Reading a minibinder interface through its mutations

The target is a DUF4351 domain-containing protein from Microbispora.

Target sequence: MNTKTYEYLSDCARENFAKGRTEGRAEAQAEGKAEAMAEAVVIVLDARDIQVPDELKDKILVCRDFDRLNAWIAAAATIESSDALLDEEL

Starting minibinder: MSAETIRRLKRVLSFFTDMFEEFKYESEMSDDDMSPAAKQRELEDYQRVIRILKRALRDKQRELAAKS

Here is the predicted structure of the unmutated complex.
């Protein structure tokens, strides 16, 4: 099991994102959803064998705008190349 | 190869499925301030992502099976 991500997120992330910690629960859930959506975009493109330049991949993975992420996940399901994502304002 | 991609798809799909089920449970069991329209939009967002992930997973699994 590759647990590098767990160590990177272990103590600080658990303290900050633990459920019931403070009124920040809604923000933590939104942050987690946005992060998962960004990963979903990248993995769907990878599964469809669409090459994604590293610069574009990084922009997707750090994005926290739900409108943009929703557009990207829908596009990832249908586009033929990553150029179609560049046509949208990043 | 395709096996790693399938693992990543399953992990992300499982994460969204868990969030979707948790959201549905909380929406039914608690009096929150979220409007019915906002709840419906959130449900539709989860379902769309899950549908996209499920299709990508099935397509990749079929690809792997064809190579056996």
């Amino acid at each position: 099991m590759n647990t590098k991500t767990y160590e990177y997120l272990s103590d600080c992330a658990r303290e900050n994102f633990a459920k019931g910690r403070t009124e920040g629960r809604a923000e933590a859930q939104a942050e987690g959803k946005a992060e998962a959506m960004a990963e979903a975009v990248v993995i769907v493109l990878d599964a469809r064998d669409i090459q994604v330049p590293d610069e574009l991949k990084d922009k997707i993975l750090v994005c926290r705008d739900f409108d943009r992420l929703n557009a990207w996940i829908a596009a990832a399901a249908t586009i033929e190349s990553s150029d179609a994502l560049l046509d949208e304002e990043l | 190869m395709s096996a790693e991609t399938i693992r990543r798809l399953k992990r992300v799909l499982s994460f969204f499925t868990d969030m979707f089920e948790e959201f549905k449970y909380e929406s039914e069991m608690s009096d929150d301030d979220m409007s019915p329209a906002a709840k419906q939009r959130e449900l539709e967002d989860y379902q769309r992502v899950i549908r996209i992930l499920k299709r990508a997973l099935r397509d990749k699994q079929r690809e792997l099976a064809a190579k056996s």

Every structure and binding change described here is a computational prediction, not an experimental observation.

Q: What does S27->A do in the binder's first helix?

A: Predicted affinity stays about the same. Neither serine nor alanine keeps a contact with the target, so removing the hydroxyl appears to cost the interface nothing. The starting design remains the incumbent, the best design so far and the base for the next variant.

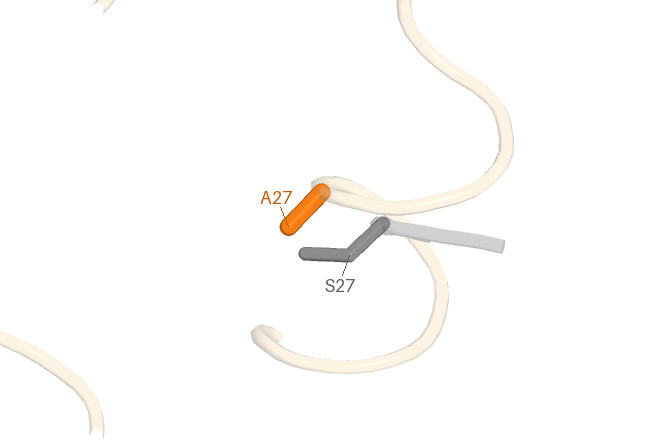
S27->A is shown with the old side chain gray and the new one orange; target residues, blue in close-ups, are too distant to appear here. The close-ups each come from a single predicted structure, whose polar contacts are dashed; the discussion ignores those that don't recur across predictions.

Q: How does the binder respond to V12->W/V49->I/I52->M, which alters hydrophobic residues on both helices?

A: The variant is inferior by the score and is set aside. On the first helix, V12 rests against the target's A40, whereas the much larger tryptophan lies against its A36 and E39. On the second, I49 turns a faint touch on the target's M37 into packing against M37 and I73. However, M52 keeps only I73 from the target patch of V44, I73 and A77 that I52 covers. The binder's E26 also loses its salt bridge to the target's R25. Poorer coverage of the patch is a plausible cause, but no mutation is tested separately.

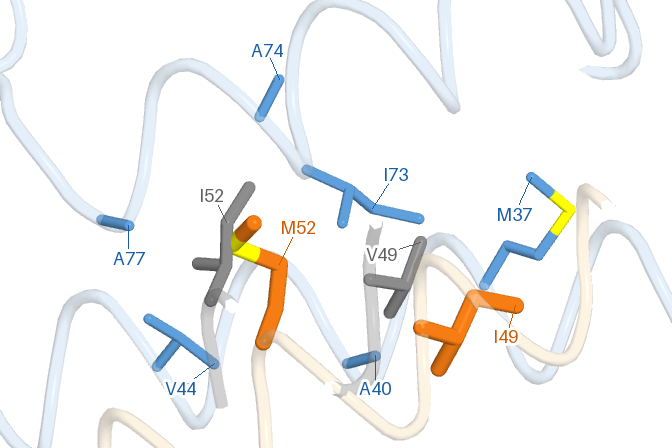
I52->M and V49->I are shown with target residues M37, A40, V44, I73, A74 and A77.

Q: What follows from F15->A/K39->S/R62->E?

A: There is no clear predicted change, and the incumbent stays. Binder positions 39 and 62, on the second helix, have no lasting contact before or after. On the first helix, alanine gives up the packing of F15 against the target's A36. That contact may therefore be dispensable, unless the other mutations offset its loss.

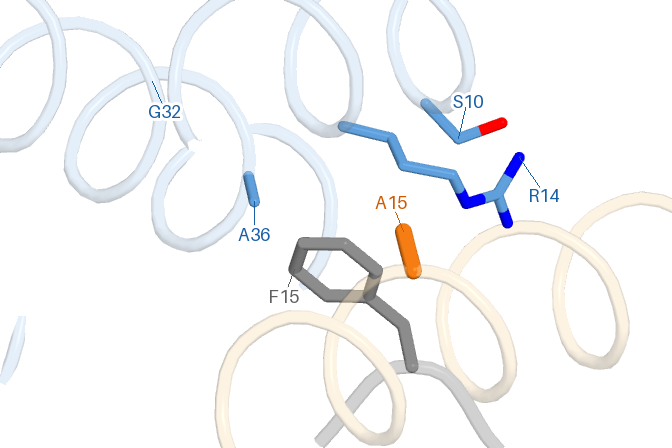
F15->A is shown with target residues S10, R14, G32 and A36.

Q: What happens with V49->T alone, in the second helix?

A: Predicted affinity rises, and this variant becomes the incumbent. Valine only grazes the target's M37, while threonine packs against its I73. The two side chains have nearly the same branched shape, with a hydroxyl replacing a methyl group. No hydrogen bond to the target appears, so the benefit may come from how the small side chain sits beside I73.

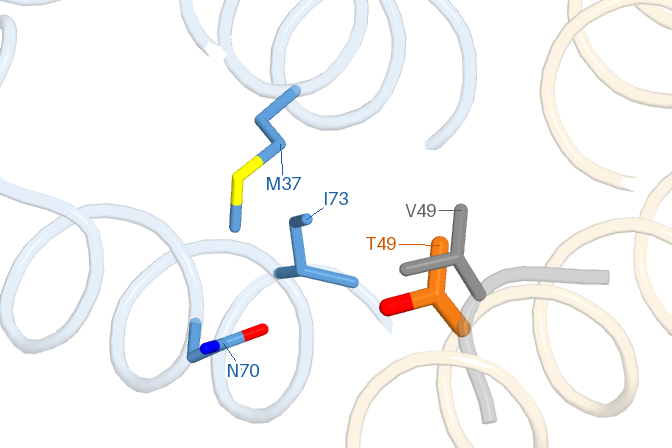
V49->T is shown with target residues M37, N70 and I73.

Q: With T49 carried forward, how does R8->V/L9->Y/V12->R on the first helix fare?

A: It is predicted to bind more weakly and is dropped. V8 loses the packing that arginine makes on the target's I43. Y9 keeps I43 and adds a hydrogen bond to the target's D46, while R12 trades packing on the target's E39 and A40 for a salt bridge to E39 and contact with I43. The binder also shifts: its M1 and L53 gain packing, but its T5 lets go of the target's D46 and A47, and its K60 loses a hydrogen bond to the backbone of that same A47. The new polar contacts apparently fail to repay what is displaced.

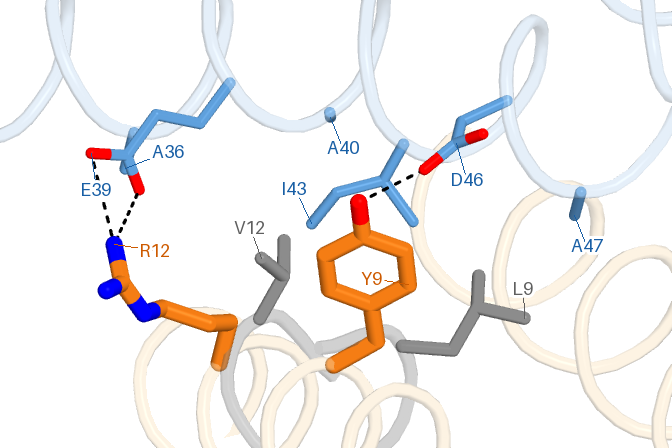
V12->R and L9->Y are shown with target residues A36, E39, A40, I43, D46 and A47.

Q: What is the effect of E22->D/Y46->L/T49->M?

A: The result is a predicted loss, so T49 stays. The shorter D22 gives up a faint touch on the target's Q29, and L46 skims the target's K33 much as tyrosine does. M49 reaches further than threonine, adding the target's M37 and A40 to I73. The contacts alone do not explain the loss. Position 49 may prefer a compact residue, though both larger replacements arrive alongside other mutations.

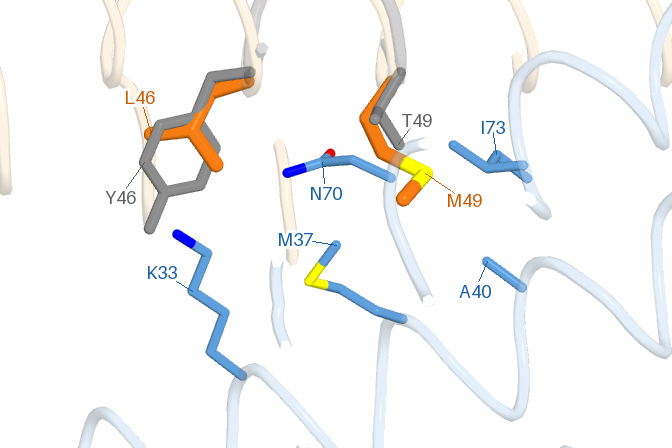
T49->M and Y46->L are shown with target residues K33, M37, A40, N70 and I73.

Q: What does E22->Q, which removes a charge from the first helix, do?

A: It is level with the incumbent by the score and is not kept. Glutamate brushes the target's Q29, and the similarly sized glutamine brushes its R25 and Q29. With such marginal contacts, the charge seems to matter little.

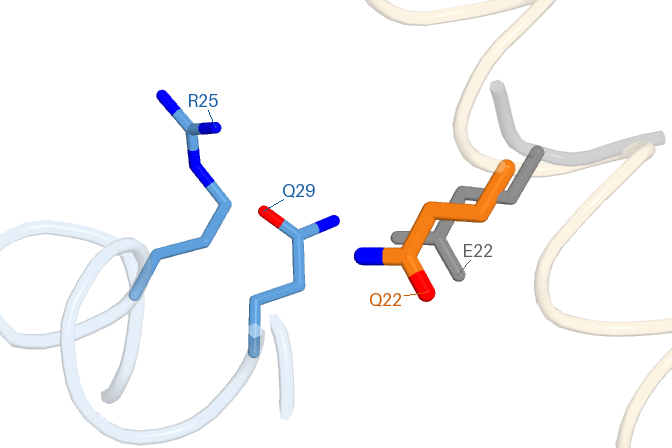
E22->Q is shown with target residues R25 and Q29.

Q: And D45->N, a similar acid-to-amide swap on the second helix?

A: Predicted affinity is essentially unchanged, and the incumbent keeps D45. Aspartate both packs against and hydrogen bonds to the target's N70, while asparagine retains only the packing. The bond seems to be worth little overall, as is common when water can offer a substitute.

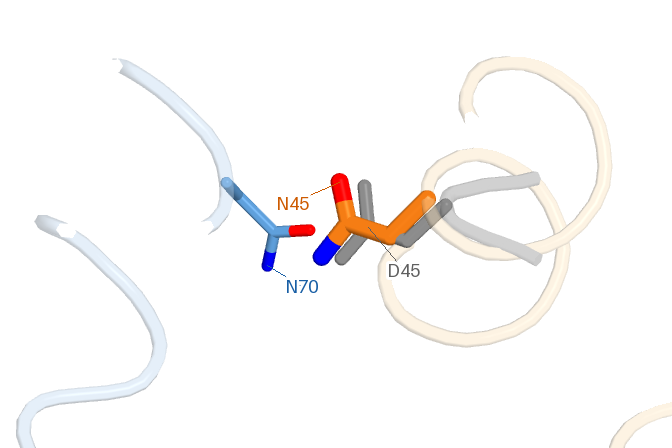
D45->N is shown beside target residue N70.

Q: How does E22->T/L53->F/K60->Y compare with the incumbent?

A: It is far inferior by the score and is discarded. In the incumbent, E22 lightly touches the target's Q29, and L53 sits just at the surface formed by its A40, I43 and V44. The binder's K60 packs against the target's A47, hydrogen bonds to that residue's backbone and forms a salt bridge with the target's D49. The variant cannot be placed reliably, so its contacts are unknown. Tyrosine lacks the charge for that salt bridge, and phenylalanine may crowd the interface, but both explanations are inferences.

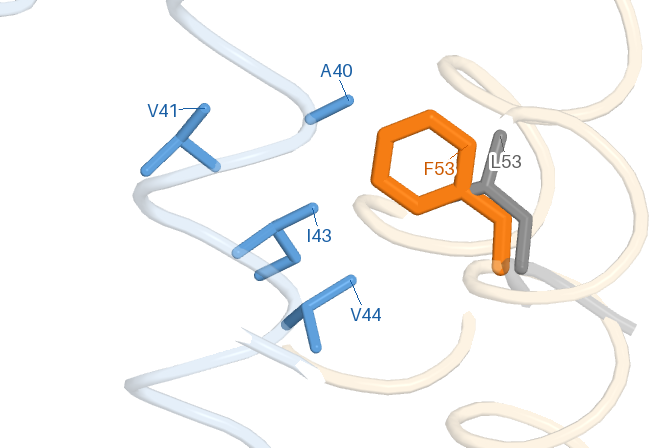
L53->F is shown with the variant laid onto the earlier design's pose, near target residues A40, V41, I43 and V44.

Q: What comes of L9->A on the first helix?

A: Predicted affinity falls, and leucine is retained. L9 packs against the target's I43, which alanine scarcely reaches. The binder's T5 also loses its packing on the target's A47, and its K60 loses the backbone hydrogen bond there. New packing by the binder's V12, F15 and L53 does not compensate. This lone mutation shows that position 9 matters in the model, probably both for covering I43 and for seating this end of the binder.

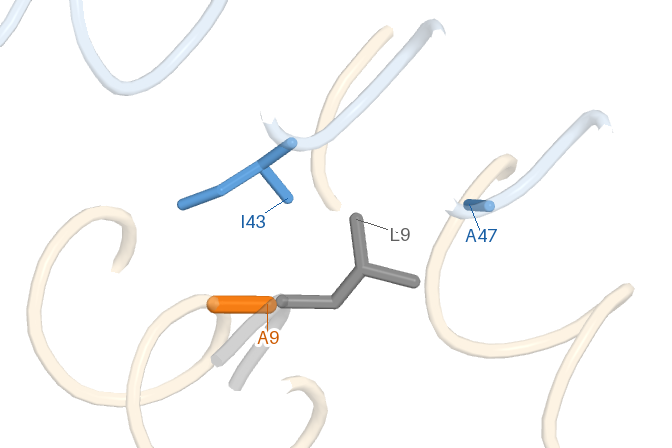
L9->A is shown with target residues I43 and A47.

Q: What about S30->G, in the loop between the binder's helices?

A: The prediction is about the same, so the incumbent holds. Neither residue has a persistent target contact. Glycine allows more backbone freedom, and the binder's F15 and L53 pick up packing on the target's G32 and A40, respectively, without evident benefit.

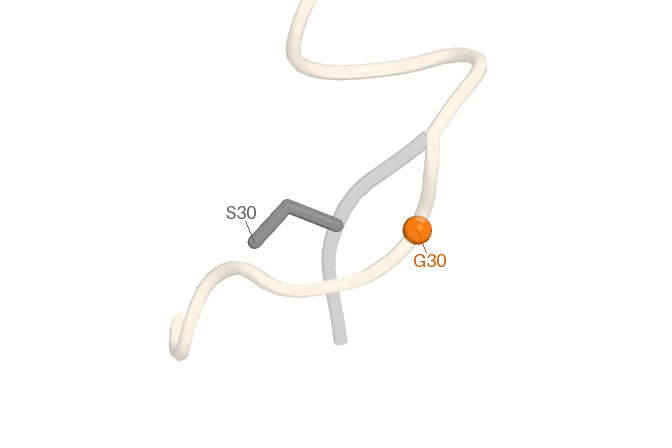
S30->G is shown with no target residue near enough to draw.

Q: Where does M19->W/E42->Y/L53->V leave the design?

A: It brings a large predicted loss and is not adopted. The incumbent holds the target's K33 from both helices, with M19 packing against it and E42 pairing with its charge. Tyrosine removes the negative partner, tryptophan adds rigid bulk, and valine shortens a side chain that only just meets the target's A40, I43 and V44. Any of these could contribute, and the modelled complex is too uncertain to tell them apart.

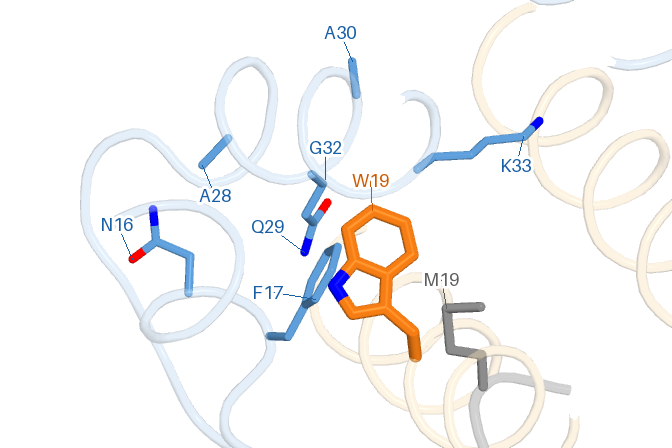
M19->W is shown with target residues including A28, Q29, G32 and K33.

Q: How does S2->I/T5->I/D45->N turn out?

A: This variant is predicted to bind more tightly, and all three mutations pass into the new incumbent. Position 2, at the start of the first helix, has no stable target contact either way. I5 replaces threonine's hydrogen bond to the target's D46 with packing against that residue, and still rests on its A47. N45 again keeps only the packing on the target's N70. Since D45->N is neutral alone, the larger nonpolar surface of I5 is the likeliest contributor, though it is not isolated.

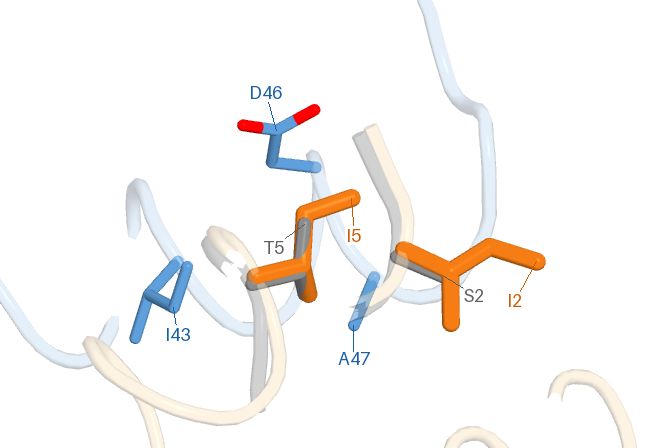
T5->I and S2->I are shown with target residues I43, D46 and A47.

Q: On this new background, what does L9->F/E22->K/E63->D do?

A: Predicted affinity falls sharply, and the incumbent stands. F9 extends from the target's I43 onto its V44 and A47, while the binder's I52 loses V44 and its L53 gains the target's A40. K22 merely grazes the target's Q29, to which E22 hydrogen bonds in this incumbent. D63 withdraws a negative charge from near the target's D49, which should help if anything. The aromatic ring may disturb how the two helices share the hydrophobic surface, although the charge reversal at position 22 could also matter.

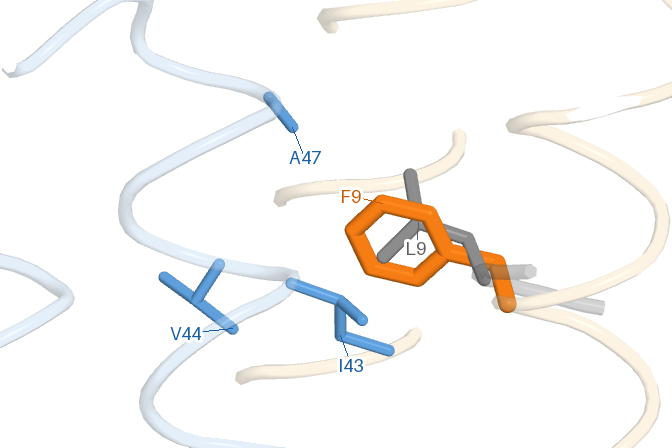
L9->F is shown with target residues I43, V44 and A47.

Q: What results from F16->V/E42->Q/A56->R?

A: The variant is predicted to bind much more weakly and is rejected. F16, on the first helix, spreads over the target's A36, M37 and A40, whereas valine hardly reaches A40. On the second helix, Q42 loses the salt bridge to the target's K33 and lies loosely near its N70 and A74. R56 packs against the target's A47, which alanine only skims, and forms a salt bridge with its D46. The binder moves, gaining contacts through M19, N45 and Y46, but its I5 leaves the target's A47 and its R8 leaves the target's I43 and D46. Lost anchors and competition between the arginines for D46 may both contribute.

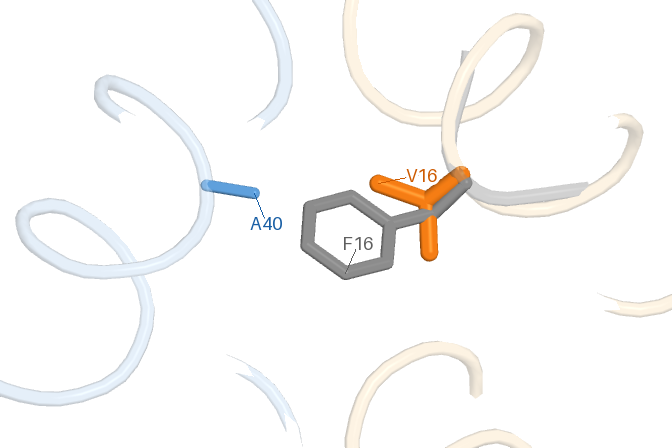
F16->V is shown beside target residue A40, with the old binder laid onto the new pose.

Q: How do the hydrophobic swaps L9->F/F15->L/I52->V fare?

A: They give a large predicted loss, and none is kept. L15 still meets the target's A36, and V52 still meets its V44, I73 and A77. F9 again adds the target's V44 and A47 to I43, and the binder's L53 and A56 gain packing too, so missing contacts cannot explain the result. Both variants carrying F9 do very poorly, which casts suspicion on the ring, although the shorter V52 may also fill its site less well.

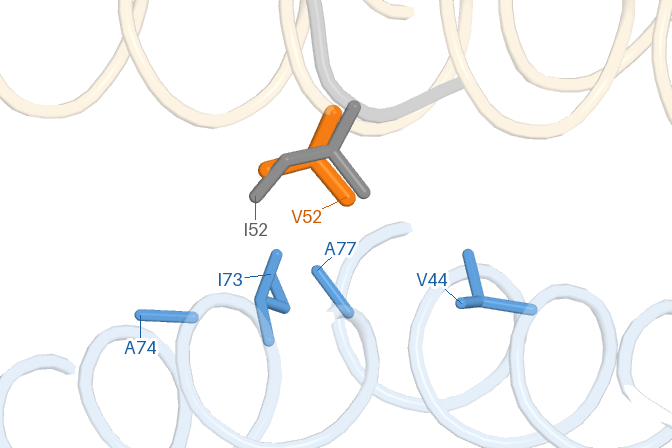
I52->V is shown with target residues V44, I73, A74 and A77.

Q: What does E22->Q do when the binder carries I2, I5 and N45?

A: It again ties by the score, and glutamate stays. This time E22 has a hydrogen bond to the target's Q29 to lose, and glutamine keeps no regular contact. That bond at the edge of the interface therefore seems to add little.

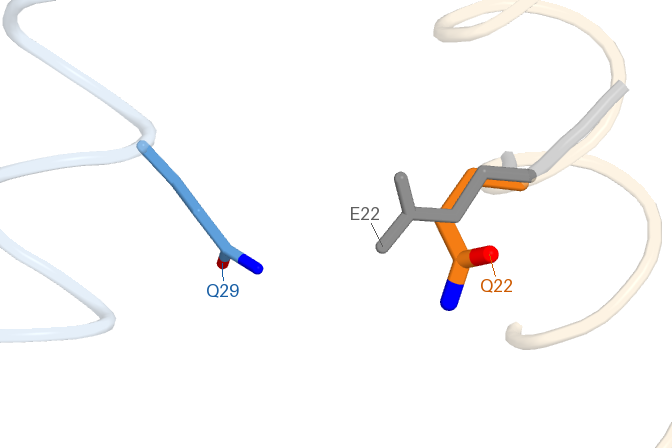
E22->Q is shown beside target residue Q29.

The best design overall carries S2->I/T5->I/D45->N/V49->T and is far superior to the start by the score, with a confidently predicted interface.

Final sequence: MIAEIIRRLKRVLSFFTDMFEEFKYESEMSDDDMSPAAKQRELENYQRTIRILKRALRDKQRELAAKS

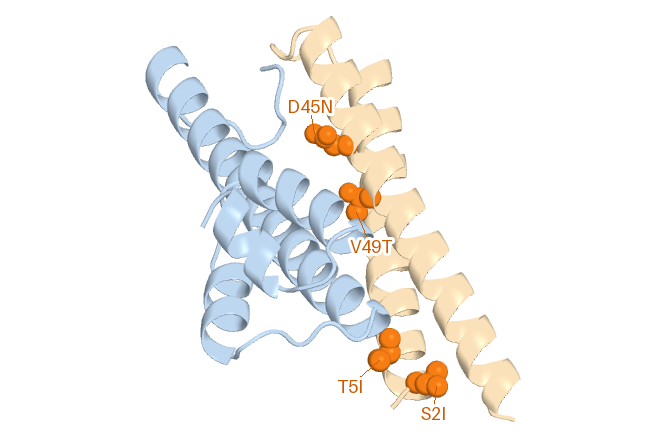
The final complex is shown with the target pale blue, the binder pale orange and the side chains that differ from the start as orange spheres.

The predictions favor a binder whose two helices cover the target's nonpolar helical surface with well-fitted side chains. On the first helix, that means leucine at position 9 against the target's I43, and probably isoleucine at 5 against its D46 and A47, a small valine at 12 against its E39 and A40, and phenylalanine at 16 over its A36, M37 and A40. On the second, it means a compact threonine at 49 against the target's I73, and probably isoleucine at 52 across its V44, I73 and A77. Of these, only positions 9 and 49 are supported by single mutations.

Around this core, the favored design pairs its charges with the target's: binder R8 with target E39 and D46, binder E42 with target K33 (where binder M19 also packs), and binder K60 with target D49 and the A47 backbone. Binder positions 27 and 30 tolerate small residues, and 22 and 45 accept amides.

The predictions argue against shrinking the binder's L9. With less certainty, because the mutations come in groups, they also disfavor aromatic rings at binder position 9, bulk at 12 or 49, a small residue at 16, replacing I52 or L53, and removing the charges of R8, E42 or K60. Extra contacts alone are a poor guide to predicted affinity here, especially when they displace existing ones.